Interviewer: A single tryptophan stands out among the charged helical residues of this site. The target is an ABC transporter C-terminal domain-containing protein from Streptomyces, possibly just one domain of it, and the binder is an antibody Fv.

The target sequence: EERPAAAVSAKDGRAAKKELQKIERRLDKIAGRETTLHQQIADNATDFEKVAKLDAELRELGGERDELEMRWLELAEDA

The starting heavy and light chains: VH: EVQLVESGGSVVQPGRALRLSCAASGITLSFYSMYWVRQAPGKGLEWLGYISSGGRYIYYADSVKGRFTISRDNSKNTLYLQMNSLRIEDTAVYYCAKGMGYTIRARMAFSVWGQGTTVTVSS VL: QSVLTQPRSVSGSPGQSVTISCTGTSSDVGRYNFFSWYQQHPGKAPKFMIYDVSKRASGVPDRFSGSKSGNTASLIISGLQAEDEADYYCSSLASPSRHVFGGGTQLTVL

Here is the predicted structure of the unmutated complex.
Amino acid sequence: EERPAAAVSAKDGRAAKKELQKIERRLDKIAGRETTLHQQIADNATDFEKVAKLDAELRELGGERDELEMRWLELAEDA
Amino acid sequence: EVQLVESGGSVVQPGRALRLSCAASGITLSFYSMYWVRQAPGKGLEWLGYISSGGRYIYYADSVKGRFTISRDNSKNTLYLQMNSLRIEDTAVYYCAKGMGYTIRARMAFSVWGQGTTVTVSS
Amino acid sequence: QSVLTQPRSVSGSPGQSVTISCTGTSSDVGRYNFFSWYQQHPGKAPKFMIYDVSKRASGVPDRFSGSKSGNTASLIISGLQAEDEADYYCSSLASPSRHVFGGGTQLTVL
Repeated sequence: EERPAAAVSAKDGRAAKKELQKIERRLDKIAGRETTLHQQIADNATDFEKVAKLDAELRELGGERDELEMRWLELAEDA
Repeated sequence: EVQLVESGGSVVQPGRALRLSCAASGITLSFYSMYWVRQAPGKGLEWLGYISSGGRYIYYADSVKGRFTISRDNSKNTLYLQMNSLRIEDTAVYYCAKGMGYTIRARMAFSVWGQGTTVTVSS
Repeated sequence: QSVLTQPRSVSGSPGQSVTISCTGTSSDVGRYNFFSWYQQHPGKAPKFMIYDVSKRASGVPDRFSGSKSGNTASLIISGLQAEDEADYYCSSLASPSRHVFGGGTQLTVL
């Protein structure tokens, strides 16, 4: 249940905090890209092939965001 | 302005099914985790479940697991709650709620709530 | 079952301060530092007040503040006003996949 004391060190805590910050930066970049993609979909609403490609990218980014958020939560539990 | 509007609440008999909708305006739902919360008459708030922004993770409270299904249609900017095998204890006001903001720390809070839709299960 | 314990009721006089506590177990809740607080007037939807333990939602007066010590989060309301009379709920993560609410606290302003 509890982590061994030797497995939770200052070095491990510092590494976890760095990874949390890296995840947060990537999540910010994903949000920015998603905003751009939604604008592009709105601007090209009648071009069904382009919209389909933009939607596919949105789905991939959403999936990456889901995985990063779950990873962040797991790491925040340890930090 | 960001708004969430629940609909679909009604009076139904035990054992029946009901589908609630939560229509969002002023935001794009795919940026946010979404939640369902209920409140029985005179009682406190009960978290029912969560759907991640990308839709890959869907989790339920033990009280509704196996009977309720959360889904989302991002093209309609709408969140759904399918409620099967309804019981008298499911009588409540049902709220949808949006996770907060862009940062992961803010996403852990219920920042915008709908006005609620009432489900009454009685024979 | 709720793992967050709140007092059933708290009271205070206008102009004074009150504290509403929210206590979780050390194994589940408190570990995430993600306590949030919601105000609910009768017949209304909950209103988002505090997130991430101590950060105020937009438009919330600074007389509302939050803190945490160990497994206990606190909502502090100073300079009590009549409109503060409401129910208050804390919330936190019980695990990465499960949120919980406290049982709620009825604040009476006398």

How do they meet?

Designer: Structures and binding effects here are all predicted by computation, not measured. Numbering runs sequentially along each chain, not by an antibody scheme. The tryptophan, target Trp72, lies against heavy CDR-H3 and light Phe34. CDR-H2 gathers around target Asp66, and CDR-H1 reaches target Glu34, Thr35 and His38. Each round is compared with the reference, the best design so far.

Interviewer: Round one combines heavy p.Phe31Tyr and p.Tyr57Arg. What happens?

Designer: The pair is predicted to weaken binding. In the reference, heavy Phe31 rests on target Glu34, Thr35 and His38, while heavy Tyr57 covers target Asp66, Glu67 and Met70 and hydrogen-bonds to Glu67. The variant has no reliable pose, so its contacts are unknown, and neither substitution can be singled out.

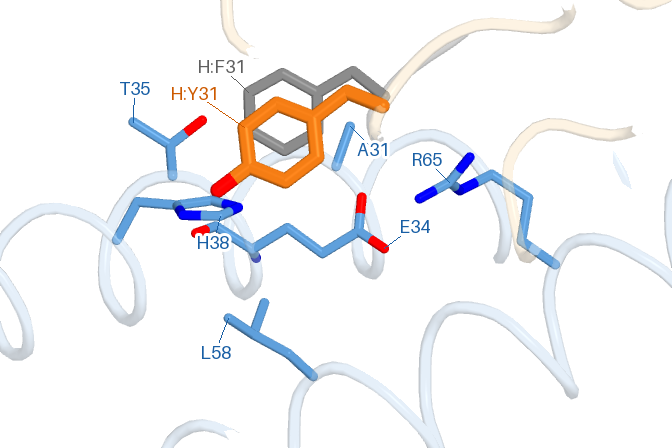
Heavy p.Phe31Tyr laid onto the reference pose near target Glu34, Thr35 and His38, with the old side chain gray, the new one orange and target residues blue. Each close-up shows one of several predicted models, with close polar atoms joined by dashes; the description keeps to bonds found in a majority of the models.

Interviewer: What about light p.Phe34Tyr alone?

Designer: It is predicted to be deleterious. Light Phe34, in CDR-L1, sits against target Trp72. Tyrosine adds only a hydroxyl, which may be hard to accommodate beside that ring, though the variant's placement is too uncertain to tell.

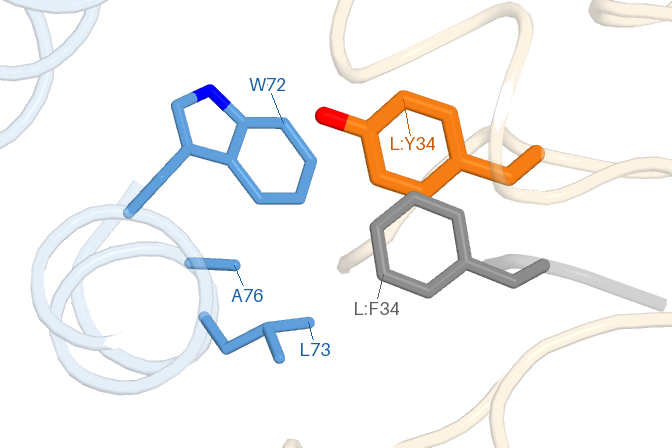
Light p.Phe34Tyr with target Trp72, Leu73 and Ala76.

Interviewer: Round three brings heavy p.Gly54Ser with p.Tyr102Ile.

Designer: That gives a predicted loss. The backbone of heavy Gly54 hydrogen-bonds to target Asp66, whereas heavy Tyr102, in CDR-H3, only grazes target Ala31. A serine could disturb the CDR-H2 turn, but there is no dependable structure, and the isoleucine may contribute too.

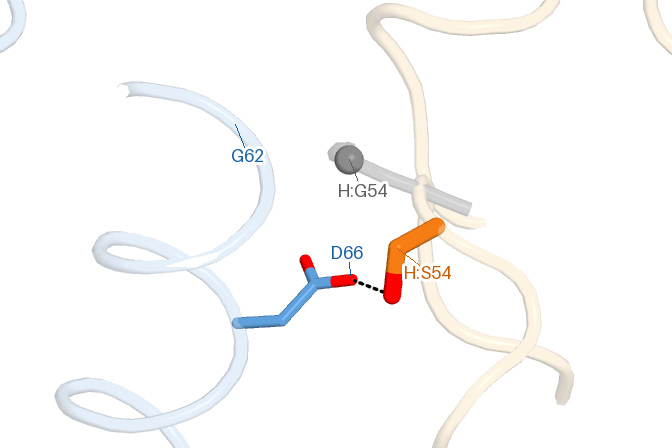
Heavy p.Gly54Ser with target Gly62 and Asp66.

Interviewer: And heavy p.Arg56His together with light p.Phe34Gln?

Designer: The combination is computed to be unfavorable. Heavy Arg56 forms a salt bridge with target Glu67 and hydrogen-bonds to target Gly63 and Asp66. Histidine is shorter and mostly uncharged, and glutamine offers target Trp72 no aromatic ring. Either could matter, and the pose is unresolved.

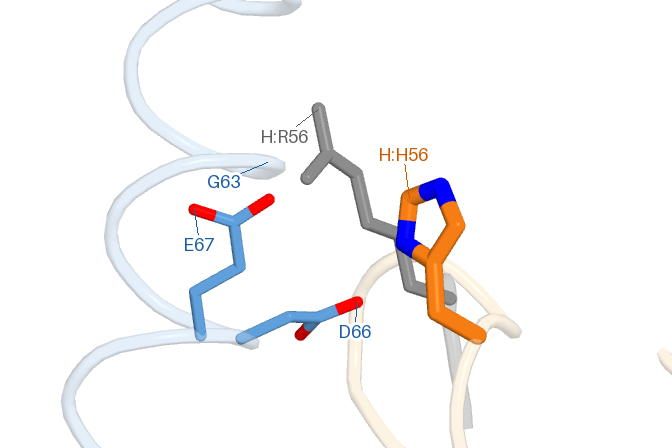
Heavy p.Arg56His with target Gly63, Asp66 and Glu67.

Interviewer: How do heavy p.Arg56Gln and p.Tyr57Thr fare?

Designer: They are predicted to destabilize the complex. Both original side chains engage target Glu67. Glutamine gives up the positive charge, and threonine the ring that reaches target Met70. That is a plausible cost, although no trustworthy model shows the new contacts.

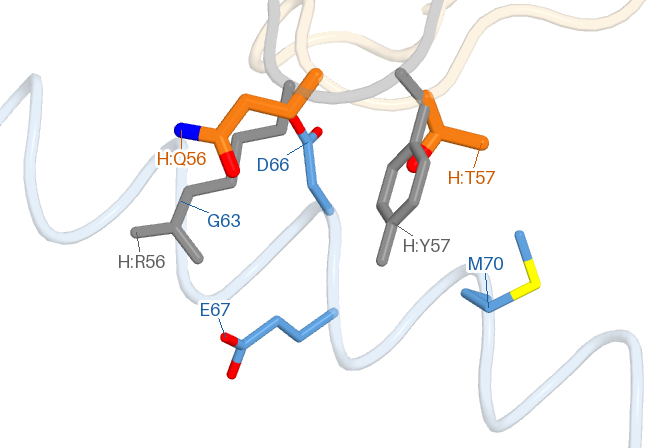
Heavy p.Arg56Gln and p.Tyr57Thr with target Gly63, Asp66, Glu67 and Met70.

Interviewer: Round six has heavy p.Thr28His and p.Phe31Arg.

Designer: These are predicted to strengthen binding, and both enter the reference. Heavy His28 lies against target His38, as the threonine does. Heavy Arg31 trades the phenylalanine's packing for a salt bridge with target Glu34 and hydrogen bonds to target Thr35 and the Ala31 backbone, while still resting on Glu34. Heavy Ser52 also gains packing on target Asp66. A cation seems to suit this polar, acidic patch, but the credit belongs to the pair.

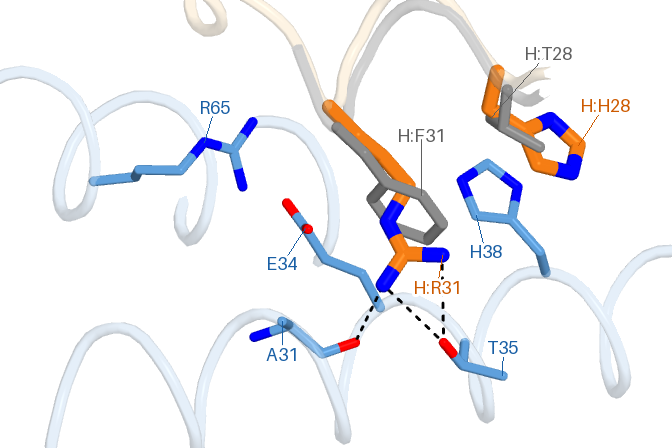
Heavy p.Phe31Arg and p.Thr28His with target Ala31, Glu34, Thr35 and His38.

Interviewer: What follows from heavy p.Ser30Leu with p.Ser33Ala?

Designer: A predicted loss against the updated reference. Heavy Ser30 hydrogen-bonds through its backbone to target Arg65, and heavy Ser33 just brushes target Glu69. Leucine might crowd CDR-H1, but the variant cannot be placed with confidence, so the cause stays open.

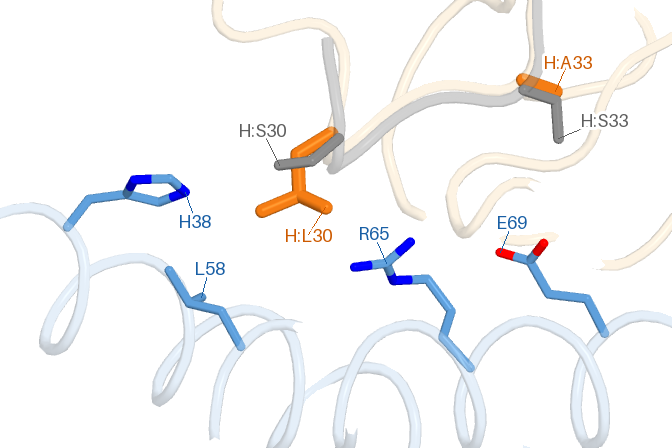
Heavy p.Ser30Leu and p.Ser33Ala with target His38, Arg65 and Glu69.

Interviewer: Round eight is heavy p.Tyr57Asn by itself.

Designer: It is predicted to weaken binding greatly. Asparagine can hydrogen-bond, but it lacks the reach and flat surface that let tyrosine span target Asp66, Glu67 and Met70. No firm pose emerges, yet this lone substitution suggests that polarity cannot stand in for the ring.

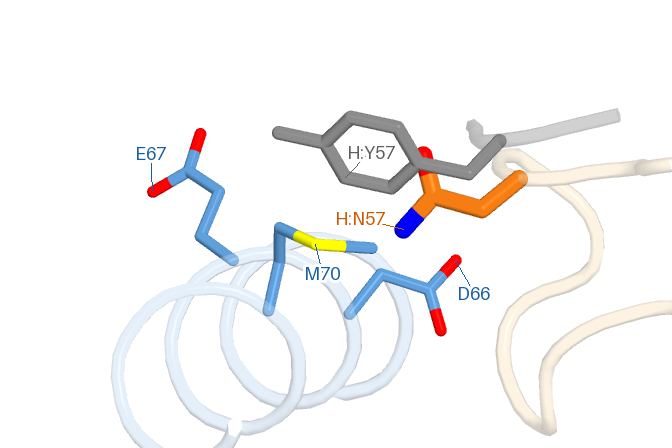
Heavy p.Tyr57Asn with target Asp66, Glu67 and Met70.

Interviewer: And heavy p.Tyr57Leu with p.Tyr102Gln?

Designer: Together they are computed to be strongly unfavorable. Leucine is hydrophobic but cannot hydrogen-bond to target Glu67, and heavy Tyr102 has only a glancing contact, now with target Asp28. Position 57 may need both ring and hydroxyl, though the second substitution and an uncertain pose limit that inference.

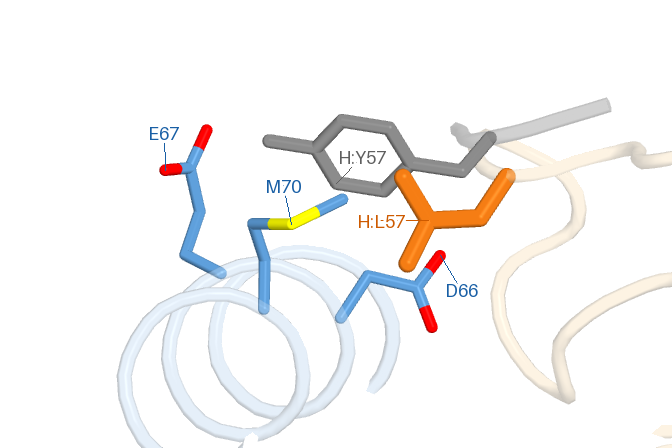
Heavy p.Tyr57Leu with target Asp66, Glu67 and Met70.

Interviewer: Round ten pairs heavy p.Gly54Arg with p.Ile104Asp.

Designer: The predicted loss is large. Arginine brings bulk into the turn that binds target Asp66. Heavy Ile104 lightly touches target Glu69 and Trp72, so aspartate would put a negative charge near another acid. Both explanations are conjecture without a credible pose.

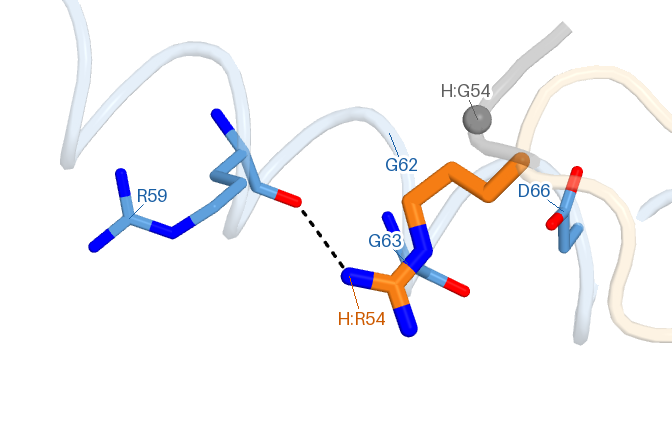
Heavy p.Gly54Arg with target Arg59, Gly62, Gly63 and Asp66.

Interviewer: What does heavy p.Ser53Glu do?

Designer: It is predicted to destabilize the complex severely. Heavy Ser53 hydrogen-bonds to target Arg65 and Asp66. Glutamate might pair with the arginine, but it is longer, cannot donate a side-chain hydrogen bond and would face target Asp66 and Glu69. Its actual position is undetermined.

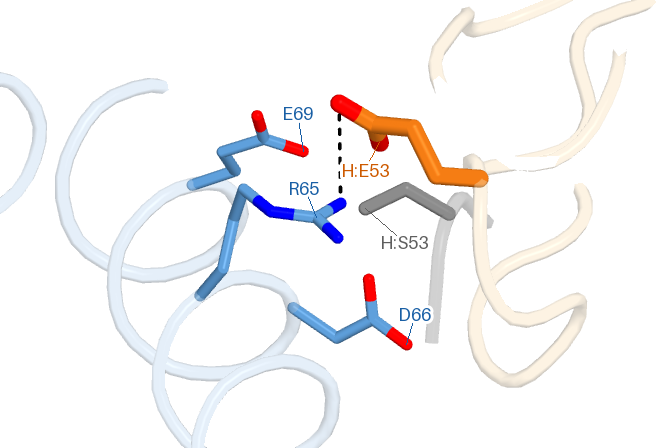
Heavy p.Ser53Glu with target Arg65, Asp66 and Glu69.

Interviewer: Round twelve joins heavy p.Gly54Ala and light p.Arg31Thr.

Designer: This is predicted to be beneficial, and both are carried forward. Heavy Ala54 keeps the backbone bond to target Asp66 and adds packing on target Gly62, where the missing side chain plausibly leaves room for a methyl. Heavy Arg56 regains a hydrogen bond to the target Gly63 backbone. Light Arg31 by now only skims target Glu77, and the threonine makes no stable contact in this model. The two effects cannot be separated.

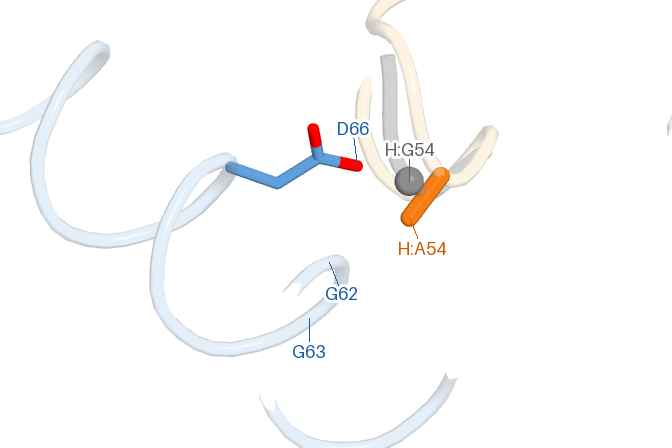
Heavy p.Gly54Ala with target Gly62, Gly63 and Asp66.

Interviewer: How about heavy p.Ser53Asp?

Designer: It is predicted to be highly deleterious. The serine's hydrogen bonds to target Arg65 and Asp66 are at stake again, and no convincing pose results. Since the shorter acid also fares badly, negative charge beside target Asp66 is a likely problem, perhaps along with size.

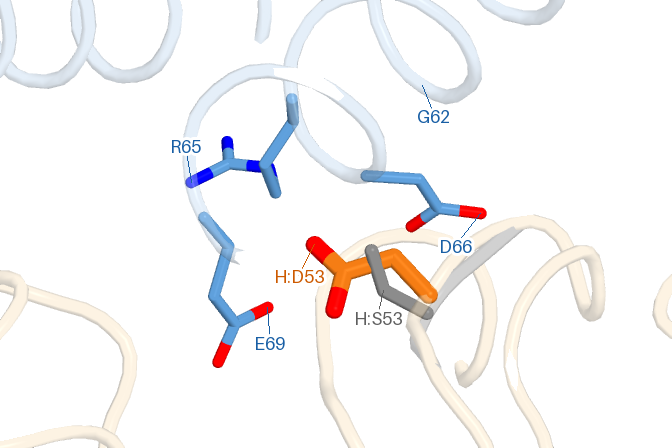
Heavy p.Ser53Asp with target Gly62, Arg65, Asp66 and Glu69.

Interviewer: Round fourteen tries heavy p.Arg107Lys and light p.Leu93Asn.

Designer: Binding is predicted to weaken sharply. Heavy Arg107, in CDR-H3, forms a salt bridge with target Glu69 despite the nearby positive charge of target Arg65. Lysine loses that bridge and lies on target Trp72 instead. Light Asn93 drops the leucine's faint contact with target Leu73. Light Phe34 and Pro96 gain some packing, but heavy Tyr59 leaves target Met70 and heavy Ile104 leaves Glu69. Keeping the charge may not preserve arginine's geometry, though the light substitution could share responsibility.

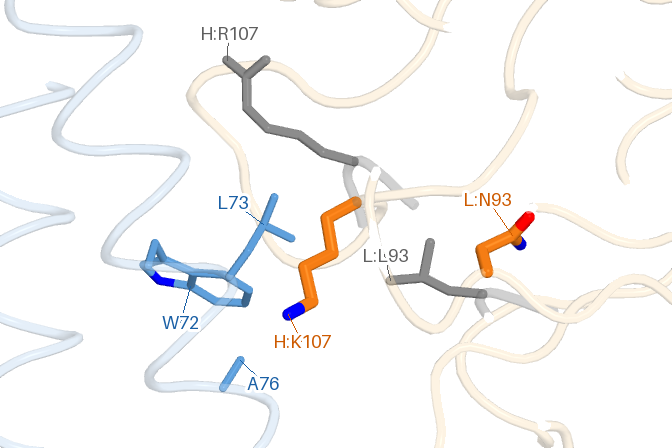
Heavy p.Arg107Lys and light p.Leu93Asn with target Trp72, Leu73 and Ala76, the old binder laid onto the new pose.

Interviewer: And heavy p.Met100Gly?

Designer: It is a predicted gain and becomes part of the reference. Neither residue at this CDR-H3 position has a lasting contact with the target. Elsewhere, light Tyr32 gains a hydrogen bond to the target Leu73 backbone and packing on target Ala76, while heavy Arg105 comes off target Trp72. Glycine may let the loops settle differently, but the contacts do not establish why.

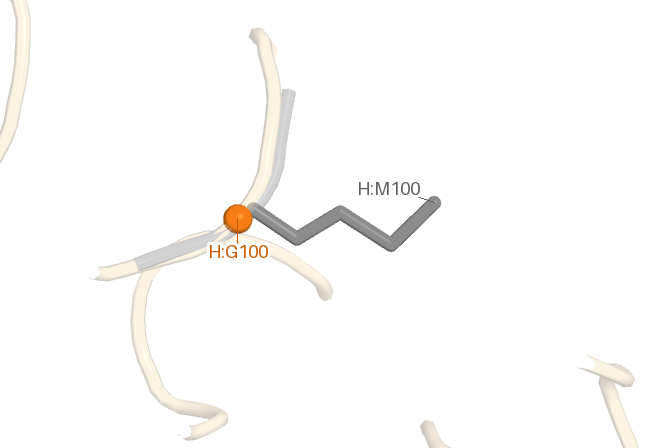
Heavy p.Met100Gly, with no target residue close enough to be drawn.

Interviewer: Round sixteen is heavy p.Ala54Ser.

Designer: That is computed to be unfavorable. Serine adds its own hydrogen bond to target Asp66 but gives up the packing on target Gly62. Heavy Gly55 and Arg56 lose their backbone bonds to Asp66, and Arg56 its packing there, although heavy Arg105 returns to target Trp72. The hydroxyl seems to compete with the loop's existing grip, so an added hydrogen bond need not help.

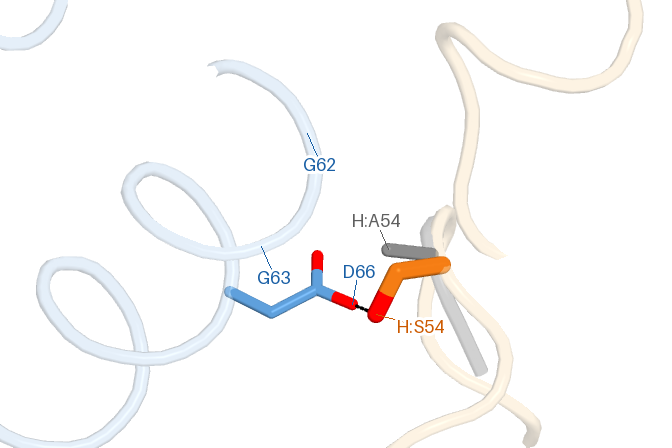
Heavy p.Ala54Ser with target Gly62, Gly63 and Asp66.

Interviewer: What comes of heavy p.Ser30Trp?

Designer: A large predicted loss. Tryptophan keeps the backbone bond to target Arg65, packs against target Glu34 and His38, and hydrogen-bonds to His38. Light Pro96 also picks up target Glu74. However, heavy His28 loses His38, and heavy Arg31 loses both its Glu34 salt bridge and its bond to target Ala31. The big ring apparently makes its contacts by displacing its neighbors.

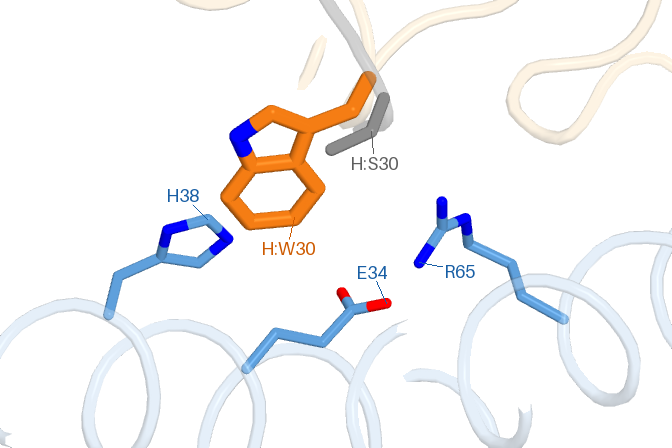
Heavy p.Ser30Trp with target Glu34, His38 and Arg65.

Interviewer: And heavy p.Ser53Tyr with light p.Thr31Asn?

Designer: They are predicted to be strongly deleterious. Heavy Tyr53 packs on target Arg65 and Glu69 and hydrogen-bonds to Glu69, but of the serine's bonds it keeps only the backbone one to target Asp66. Light Asn31 preserves a bond to the target Glu77 backbone that the threonine makes in the current reference. Heavy His28 and Arg31 suffer the same losses as with Trp30, despite added packing by heavy Arg105 and light Pro96. Bulk at heavy 53 is the likelier cause, though it is not isolated.

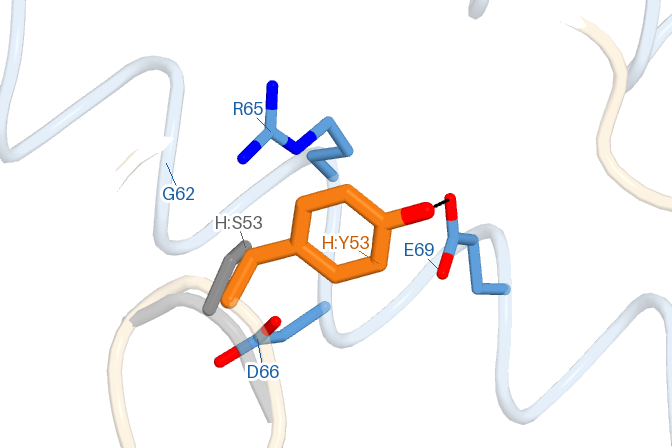
Heavy p.Ser53Tyr with target Gly62, Arg65, Asp66 and Glu69.

Interviewer: Which design is best overall?

Designer: The reference from round fifteen, with heavy p.Thr28His, p.Phe31Arg, p.Gly54Ala and p.Met100Gly, plus light p.Arg31Thr. It is predicted to bind far better than the start, with a confidently modelled interface.

Its sequences: VH: EVQLVESGGSVVQPGRALRLSCAASGIHLSRYSMYWVRQAPGKGLEWLGYISSAGRYIYYADSVKGRFTISRDNSKNTLYLQMNSLRIEDTAVYYCAKGGGYTIRARMAFSVWGQGTTVTVSS VL: QSVLTQPRSVSGSPGQSVTISCTGTSSDVGTYNFFSWYQQHPGKAPKFMIYDVSKRASGVPDRFSGSKSGNTASLIISGLQAEDEADYYCSSLASPSRHVFGGGTQLTVL

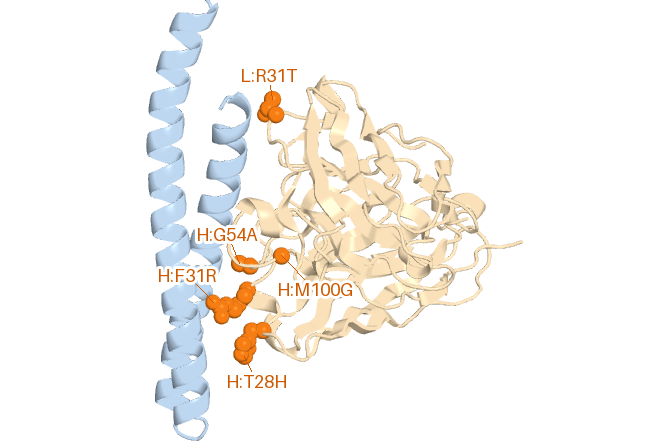
The whole final complex, with the target pale blue, the binder pale orange and side chains that differ from the start as orange spheres.

Interviewer: What does this target want from a binder?

Designer: The predictions favor a compact CDR-H2 turn, heavy 52 to 56, wrapping target Asp66 in hydrogen bonds, with serine at 53 and alanine at 54. They favor arginines at heavy 31, 56 and 107 facing target Glu34, Glu67 and Glu69, though none is tested alone. Heavy 57 is best as tyrosine, spanning target Glu67 and Met70. Around target Trp72 and Leu73, the favored design offers heavy Ile104 and Met108 and light Tyr32 and Phe34, with glycine at heavy 100 away from the contact surface.

The predictions argue against acids at heavy 53, bulk at heavy 30 and probably 53, an added hydroxyl at heavy 54 or light 34, and giving up the tyrosine at heavy 57. Above all, they disfavor new contacts that cost neighboring residues their salt bridges and backbone hydrogen bonds.